Side-chain swaps in a nanobody against a Trifolium Rx N-terminal domain

A tryptophan, the only aromatic residue in the binding site, sits on a helix of the target, an Rx N-terminal domain-containing protein from Trifolium. The rest of the site mixes aliphatic and charged helical residues with a stretch of loop. The binder is a 116-residue nanobody, numbered sequentially rather than by an antibody scheme. All structures and effects on binding described here come from computation, not from laboratory measurement.

Target sequence: MNSPPRSTSTISSTKGPDSLPNVETLVESMKGMLREDLDNMLKTPWLVEHFLEIVEDLQSLATQLTPLQLGFLNQVKMVGNLLISDLPFIQSLDEASHKNINDLKRAHMIEAWTNIKAFARHL

Starting nanobody: EVQLVESGGGLVQAGGSLGLSCSASGLISGILHRGWYRQAPGKQREFVARISFLDIITYADTVKGRFTISRDNAKNTVYLQMNSLKPEDTAVYYCSSTDLDAEEYWGQGTLVTVSS

Backbone model:
């Protein structure tokens, strides 16, 4: 983990031409994402990418987060990691040979999503 | 620990083509983006291209239309096909990966020299 920041103009462009919004803007953007229907988000790659970019941006600002906001970040990272690992299996819901495993992965995603939404009410 | 190894660099004439590859080894879970950066002598490292785990691709304006990024997840490998090369493309090309913990992983670099 590299805690000391380098110049914001060099390695900070690892995400391409983007610049980082402030913490409050990122939190509000994530709250907006949470209003999306989960099934619609899972079917829409640019929404998934946007969700994950907000998570990445919040993590980059982790030292500026309040304890409550850090707890929120931890909840959204749980969904982020599930998306990266499990999204292909969730999208293939009708694969007969793997249906039970895919149903469990989907249930886990729904639970994690619900937990983020509950957490967000305290922000 | 993720290790990234670039290959495919070399000397090529202007207008030519060159393909780079970047193999990843080690624990490779949670990788959000994989990409390429380059650094010419005396200049800052600059973004070239990236591809997300969903195959969403971004290019720097200076390479758009000439370079193509792609990946093969089965081989844990990302590629950079460079066409219509110019002397200003001369640089050490670095492979990178970023995870959700904002950790950045870098290769050691491969030199590309474009002669006129």

Each round makes one or more swaps in the baseline, the best binder so far. Swaps are carried forward only when the variant improves on it.

Round 1 combines F53I and I56T in CDR2. The binder's Phe53 rests on target Leu52, Leu83 and Ile84, and its Ile56 on target Trp46 and Glu49. With these swaps, predicted affinity falls. The binder shifts, Ile53 keeps only Ile84, and Thr56 scarcely reaches Glu49. Contacts with target Thr14 and Pro45 also disappear, so thinner packing is the likely cost.

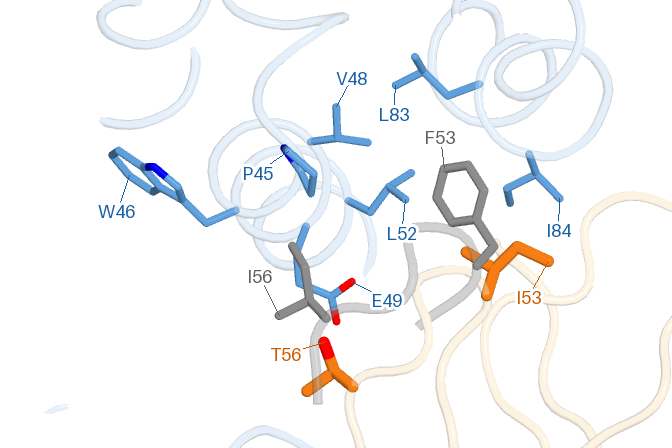
F53I and I56T near target Trp46, Glu49, Leu52 and Ile84, with old side chains gray, new ones orange and target residues blue. Here and below, any dashes link polar atoms that lie close in one sampled model; the discussion ignores those that don't recur across predictions.

Round 2 makes D101N in CDR3, where the aspartate forms a salt bridge with target Lys77. The modelled interaction is essentially unaffected. The pose moves, and Asn101 hydrogen bonds to the same lysine, suggesting that a neutral polar partner is enough.

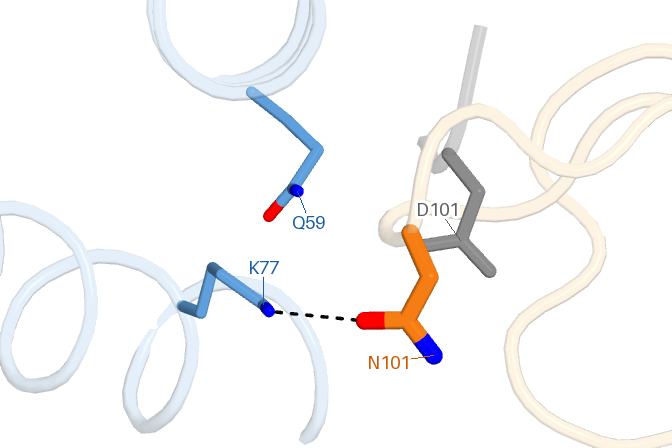
D101N with target Gln59 and Lys77.

Round 3 pairs L32N in CDR1 with T98V in CDR3. The binder's Leu32 lies against target Leu52 and Glu56, while its Thr98 only grazes Glu56. The variant brings a large predicted loss of affinity. No reliable pose emerges, so new contacts cannot be read. Losing the nonpolar side chain at 32 is a plausible cause, though T98V may contribute.

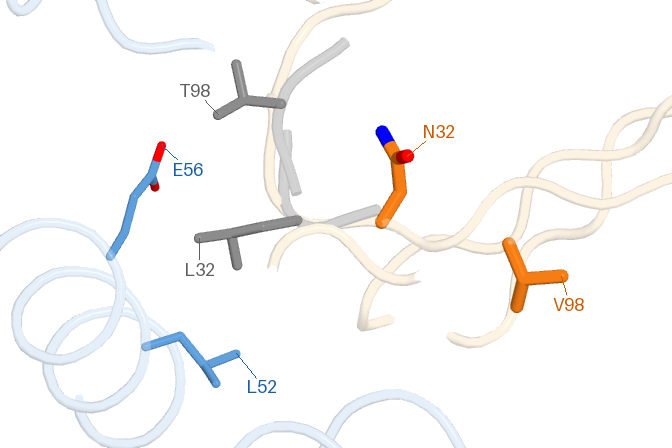
L32N and T98V with target Leu52 and Glu56.

Round 4 tests L100F. This CDR3 leucine sits among target Leu52, Val55, Gly80, Asn81 and Ile84. Against the baseline, the swap is predicted to leave a poorer binder. Phe100 keeps those neighbors and adds Lys77, but the binder moves and its Ala102 leaves target Gln59. The ring probably needs more room than this hollow between helices offers.

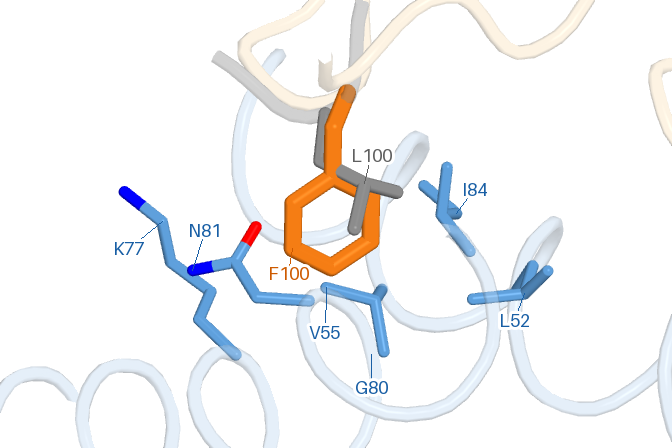
L100F among target Leu52, Val55, Lys77, Gly80, Asn81 and Ile84.

Round 5 makes D99T in CDR3, at an aspartate in marginal contact with target Glu56. Binding is expected to increase, and the variant becomes the baseline. Thr99 is just as peripheral, but the pose adjusts. The binder's Leu32 gains target Ile84, His33 hydrogen bonds to target Glu49 and Glu104 to target Ser13, while Leu100 loses target Leu52. Removing a negative charge near an acidic surface may allow better seating.

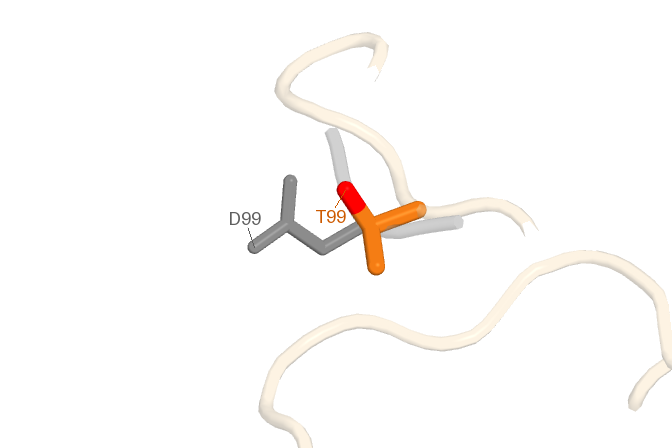
D99T, with no target residue near enough to be drawn.

Round 6 combines L32R and F53L. The binder's Leu32 now touches target Leu52, Glu56 and Ile84, and its Phe53 touches Leu52 and Ile84. Modified in this way, the binder drops in computed affinity. Arg32 forms salt bridges with target Glu49 and Glu56 but loses Ile84, and Leu53 keeps only Ile84. The pose shifts and the bond to target Ser13 breaks. The new ion pairs apparently do not repay these losses.

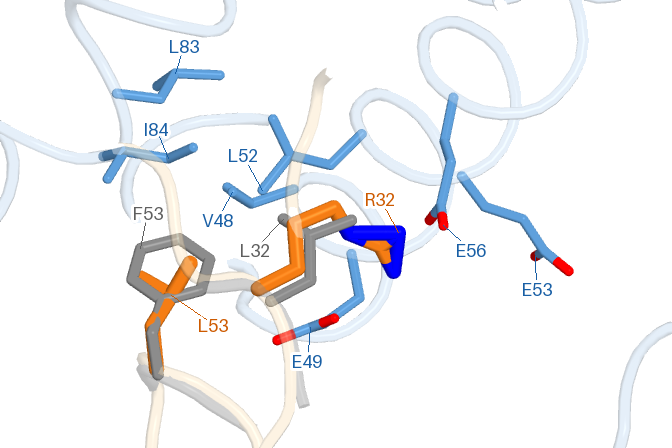
L32R and F53L near target Glu49, Leu52, Glu56 and Ile84.

Round 7 tries L32I with T98A, replacing the same leucine and the threonine that skims target Glu56. The predicted interaction is about as good as before, so neither swap is kept. Ile32 holds target Leu52 and Glu56 but not Ile84, Ala98 stays marginal, and the binder's His33 loses its bond to target Glu49. A branched aliphatic residue seems an acceptable substitute at 32.

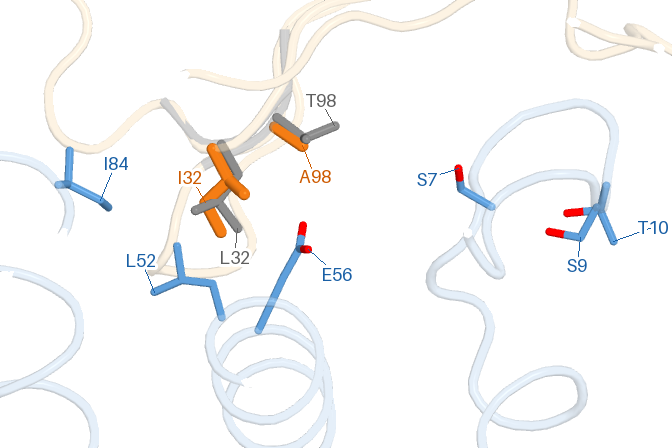
L32I and T98A with target Leu52, Glu56 and Ile84.

Round 8 joins L32I to H33R in CDR1. The leucine lies on target Leu52, Glu56 and Ile84, and the histidine hydrogen bonds to target Glu49. The result is a predicted affinity gain, and both swaps enter the baseline. Ile32 touches Glu56 and Ile84, while Arg33 forms a salt bridge with Glu56 despite approaching the like charge of target Lys15. That bridge is an attractive explanation, although H33R is not tested alone.

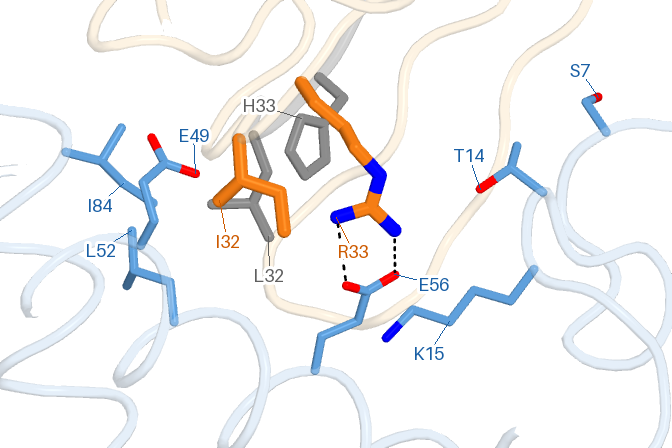
L32I and H33R near target Lys15, Glu49, Glu56 and Ile84.

Round 9 combines I56D, L100I and E104Q. The binder's Ile56 rests on target Pro45 and Glu49, Leu100 fills its hollow, again including target Leu52, and Glu104 in CDR3 brushes the target's N-terminal loop. The swaps are predicted to make a weaker binder than the baseline. In a shifted pose, Asp56 faces the like charge of Glu49, Ile100 loses Leu52, and Gln104 remains peripheral. Repulsion and reduced packing could both contribute.

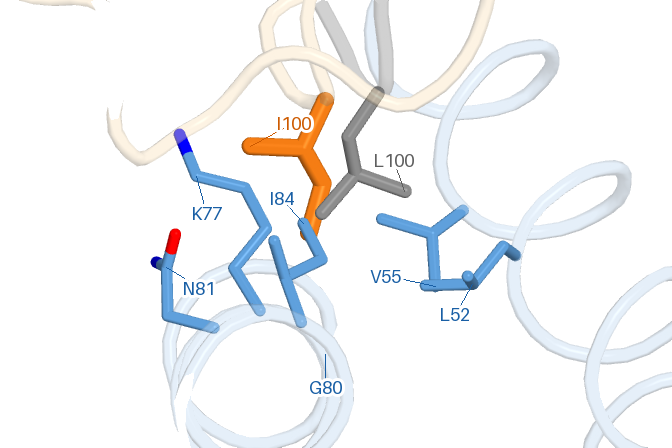
L100I among target Leu52, Val55, Gly80, Asn81 and Ile84.

Round 10 makes L54Y and I56R in CDR2. The leucine covers target Pro45 and Val48, and the isoleucine Pro45 and Glu49. Binding is expected to decrease sharply. Yet Tyr54 adds target Glu49 and Leu87, and Arg56, though off Pro45, meets Trp46 and forms a salt bridge with Glu49. The contacts do not explain the loss, although the larger side chains may fit poorly.

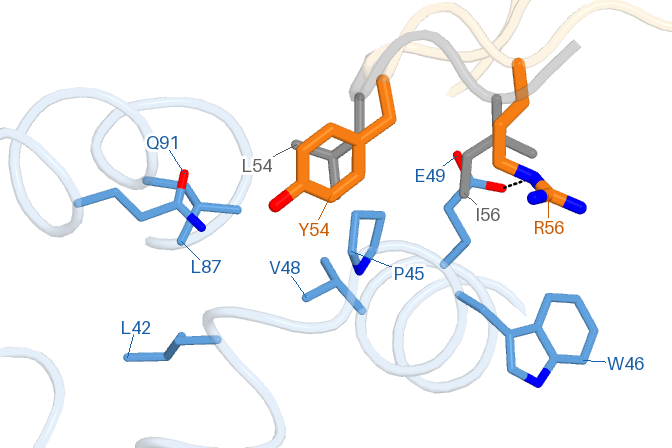
L54Y and I56R near target Pro45, Trp46, Val48, Glu49 and Leu87.

Round 11 pairs F53L with T99S. The phenylalanine contacts target Leu52, Leu83 and Ile84, and the threonine hardly meets target Glu56. With both swaps, predicted affinity holds steady. Leu53 retains only Ile84, and Ser99 stays at the margin. The ring at 53 thus appears dispensable, which casts suspicion on the accompanying swaps in rounds 1 and 6.

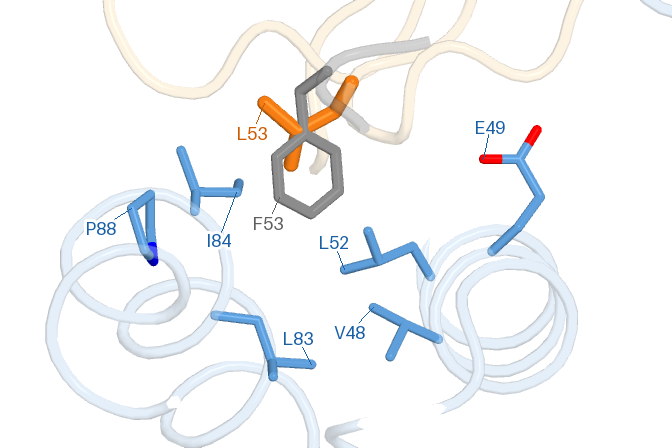
F53L with target Leu52, Leu83 and Ile84.

Round 12 combines S52R in CDR2 with T99H. The binder's Ser52 hydrogen bonds to target Glu49, and its Thr99 lies at the fringe of target Glu56. The modelled interaction suffers. Arg52 merely leans on Glu49, and His99 remains marginal. The binder moves, gaining contact with target Trp46 and bonds to Glu49 from its backbone at 53 and 54. These gains leave the decline unexplained, though the short serine bond may be hard to replace.

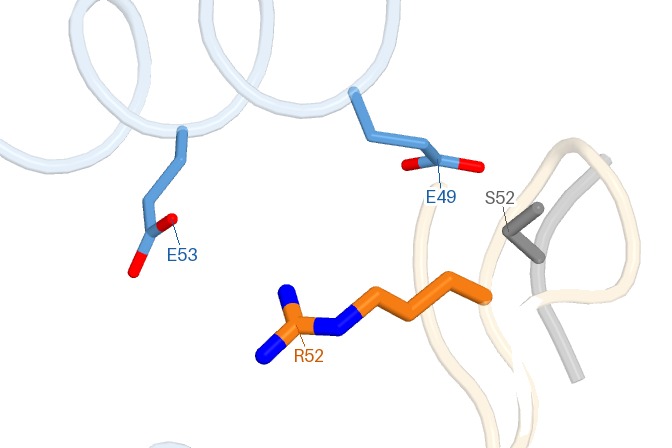
S52R with target Glu49 and Glu53.

Round 13 makes L100N and E104H, changing the leucine between the target helices and the glutamate beside the target's N-terminal loop. A large affinity loss is predicted. In an altered pose, Asn100 hydrogen bonds to target Asn81 and the backbone of Lys77 but gives up Leu52 and Val55, while His104 just reaches target Glu56. Polar bonds probably compensate poorly for lost hydrophobic packing.

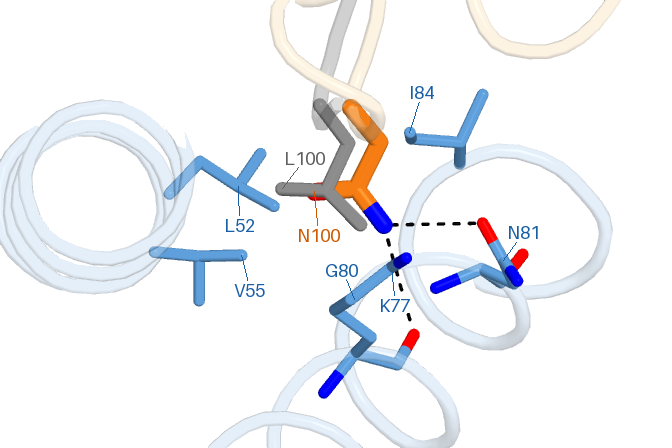
L100N among target Leu52, Val55, Lys77, Asn81 and Ile84.

Round 14 tests R33K with L54R. The arginine pairs with target Glu56, and the leucine lies on target Pro45 and Val48. Relative to the baseline, the variant is predicted to be a much poorer binder. Lys33 preserves the salt bridge, whereas Arg54 leaves Pro45, touches Val48 and Leu87, and hydrogen bonds to target Gln91. Placing a charge on this nonpolar patch seems the likelier fault.

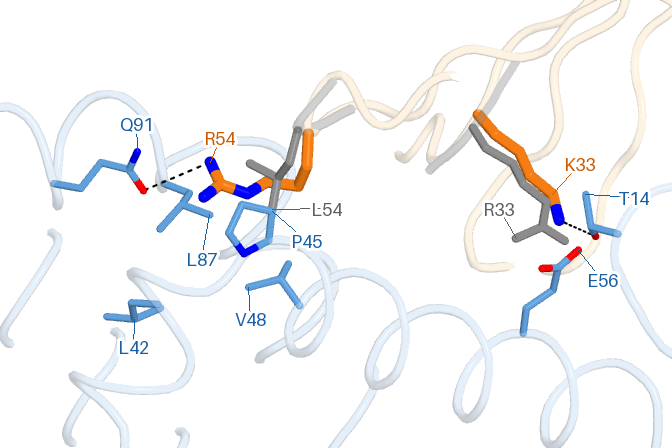
L54R and R33K near target Pro45, Val48, Glu56, Leu87 and Gln91.

Round 15 combines F53V, T98N and E104S. The phenylalanine sits on target Leu52, Leu83 and Ile84, while the threonine and glutamate have only glancing contacts, with target Glu56 and the N-terminal loop respectively. Binding is expected to increase, and all three swaps join the baseline. Val53 moves onto target Leu87, Asn98 remains marginal, and Ser104 has no stable partner. The binder's Ile56 gains target Trp46, and its Arg33 moves clear of target Lys15. Better seating and one less negative charge may both help, but no single swap can be credited.

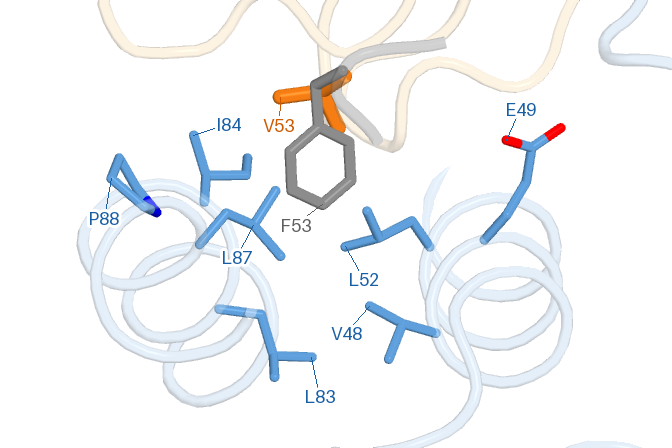
F53V near target Leu52, Leu83, Ile84 and Leu87.

Round 16 pairs S52R with N98D. The serine hydrogen bonds to target Glu49, and the asparagine grazes target Glu56. These swaps lower the computed affinity. The pose shifts and Arg52 now forms a salt bridge with Glu49, but Asp98 brings a negative charge close to Glu56. That repulsion is a plausible cause, although S52R also features in the decline of round 12.

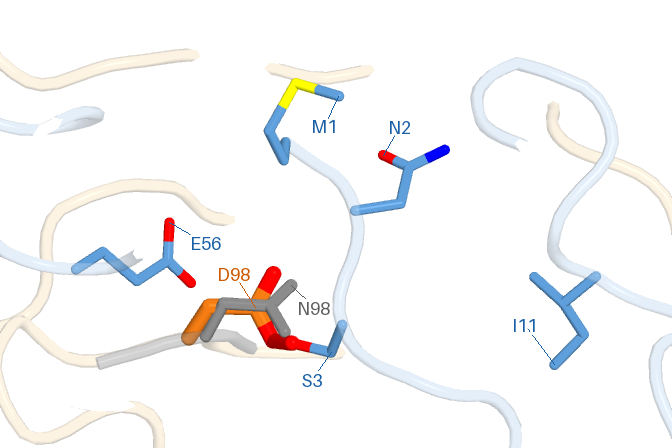
N98D with target Ile11 and Glu56.

Round 17 makes I32V, L54F and I56V. The binder's Ile32 touches target Glu56 and Ile84, its Leu54 covers Pro45, Val48, Glu49 and Leu87, and its Ile56 covers Pro45, Trp46 and Glu49. The predicted interaction suffers badly. Val32 keeps only Ile84, Val56 almost loses contact, and in the shifted pose Phe54 trades Pro45 and Glu49 for target Leu52 and Leu83. Releasing the surface around Pro45 and Trp46 is probably costly.

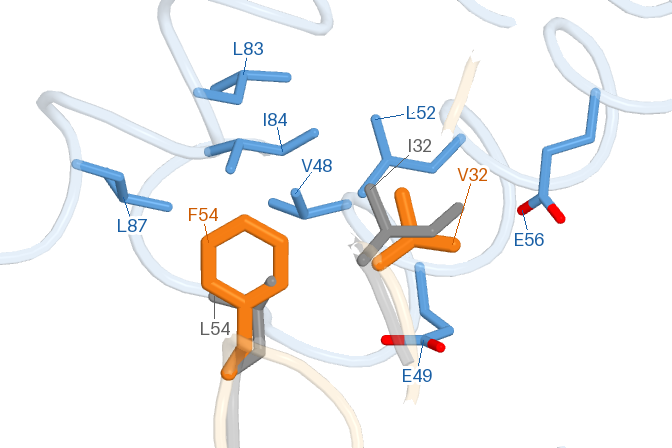
L54F and I32V near target Val48, Leu52, Glu56, Ile84 and Leu87, with the old binder laid onto the new pose.

Round 18 combines R33N, N98D and L100F, replacing the arginine paired with target Glu56, the asparagine near it, and the leucine in the hollow at target Val55 and Gly80. The variant shows a steep predicted loss of affinity and has no dependable pose. A missing salt bridge, an added acid and a ring already disfavored in round 4 could each play a part.

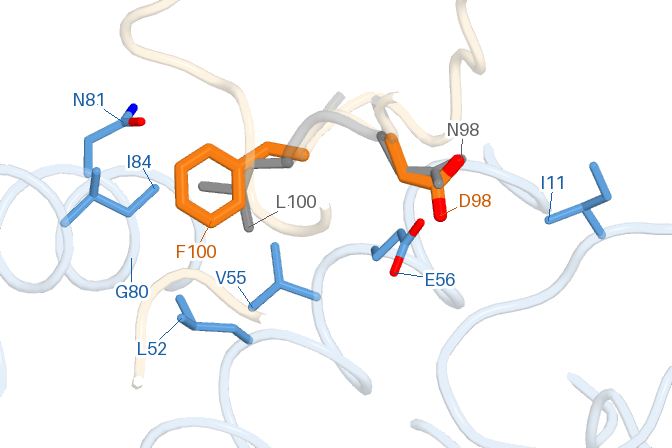
L100F and N98D near target Val55, Glu56, Gly80 and Ile84, with the variant laid onto the earlier design's pose.

Round 19 pairs I32L with L100Y. The isoleucine rests on target Glu56 and Ile84, and the leucine on target Leu52, Val55, Gly80, Asn81 and Ile84. The swaps are predicted to leave a far poorer binder, and its placement is too uncertain to assign contacts. Since earlier baselines accommodate leucine at 32, the bulky tyrosine is the stronger suspect.

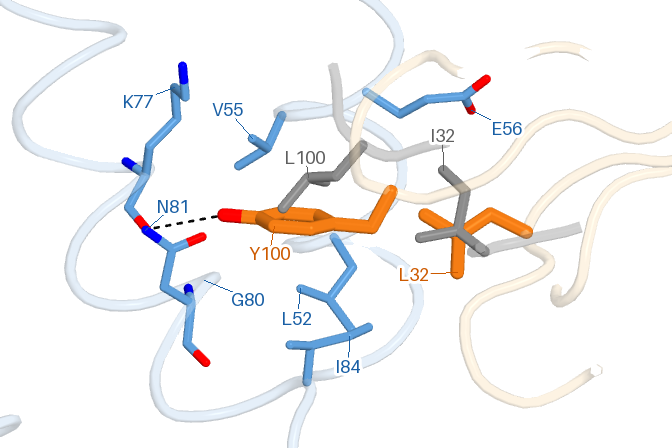
L100Y and I32L near target Leu52, Val55, Glu56, Gly80 and Ile84.

The best design overall is the baseline from round 15, carrying L32I, H33R, F53V, T98N, D99T and E104S. It is predicted to bind far better than the starting nanobody, and its interface is modelled with confidence.

Final nanobody: EVQLVESGGGLVQAGGSLGLSCSASGLISGIIRRGWYRQAPGKQREFVARISVLDIITYADTVKGRFTISRDNAKNTVYLQMNSLKPEDTAVYYCSSNTLDAESYWGQGTLVTVSS

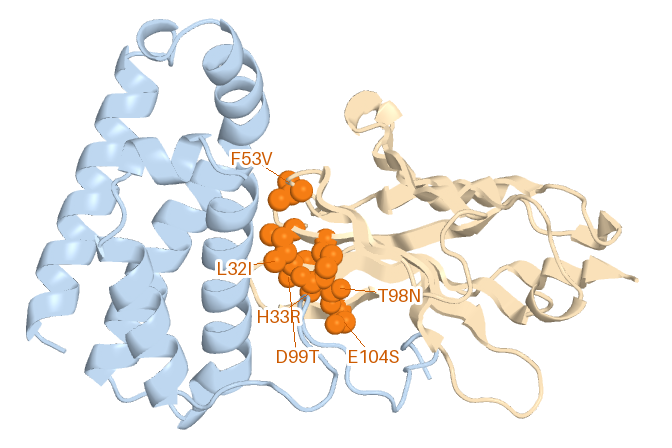
The whole final complex, with the target pale blue, the binder pale orange and side chains that differ from the start as orange spheres.

For this target, the predictions favor aliphatic side chains of moderate size on the helical surface. Binder position 100 is best served by leucine, in the hollow formed by target Leu52, Val55, Gly80, Asn81 and Ile84. The binder's Leu54 and Ile56 together cover target Pro45, Trp46, Val48, Glu49 and Leu87, and every variant changing either is predicted to bind less well, though always with other swaps present. Position 32 suits isoleucine or leucine against target Glu56 and Ile84, while 53 can be as small as valine.

Around this packing, the predictions favor arginine at binder position 33 for target Glu56, serine at 52 for target Glu49, and aspartate or asparagine at 101 for target Lys77. The binder's Arg50 on target Thr14 and Ala102 on target Gln59 and Ser60 complete the interface, although neither is varied. Neutral residues are preferred at 98, 99 and 104. The models disfavor acids near the target's Glu49 and Glu56, aromatic rings at binder positions 54 and 100, and trading a well-seated hydrophobic side chain for a polar or charged one, even when it adds a hydrogen bond or salt bridge.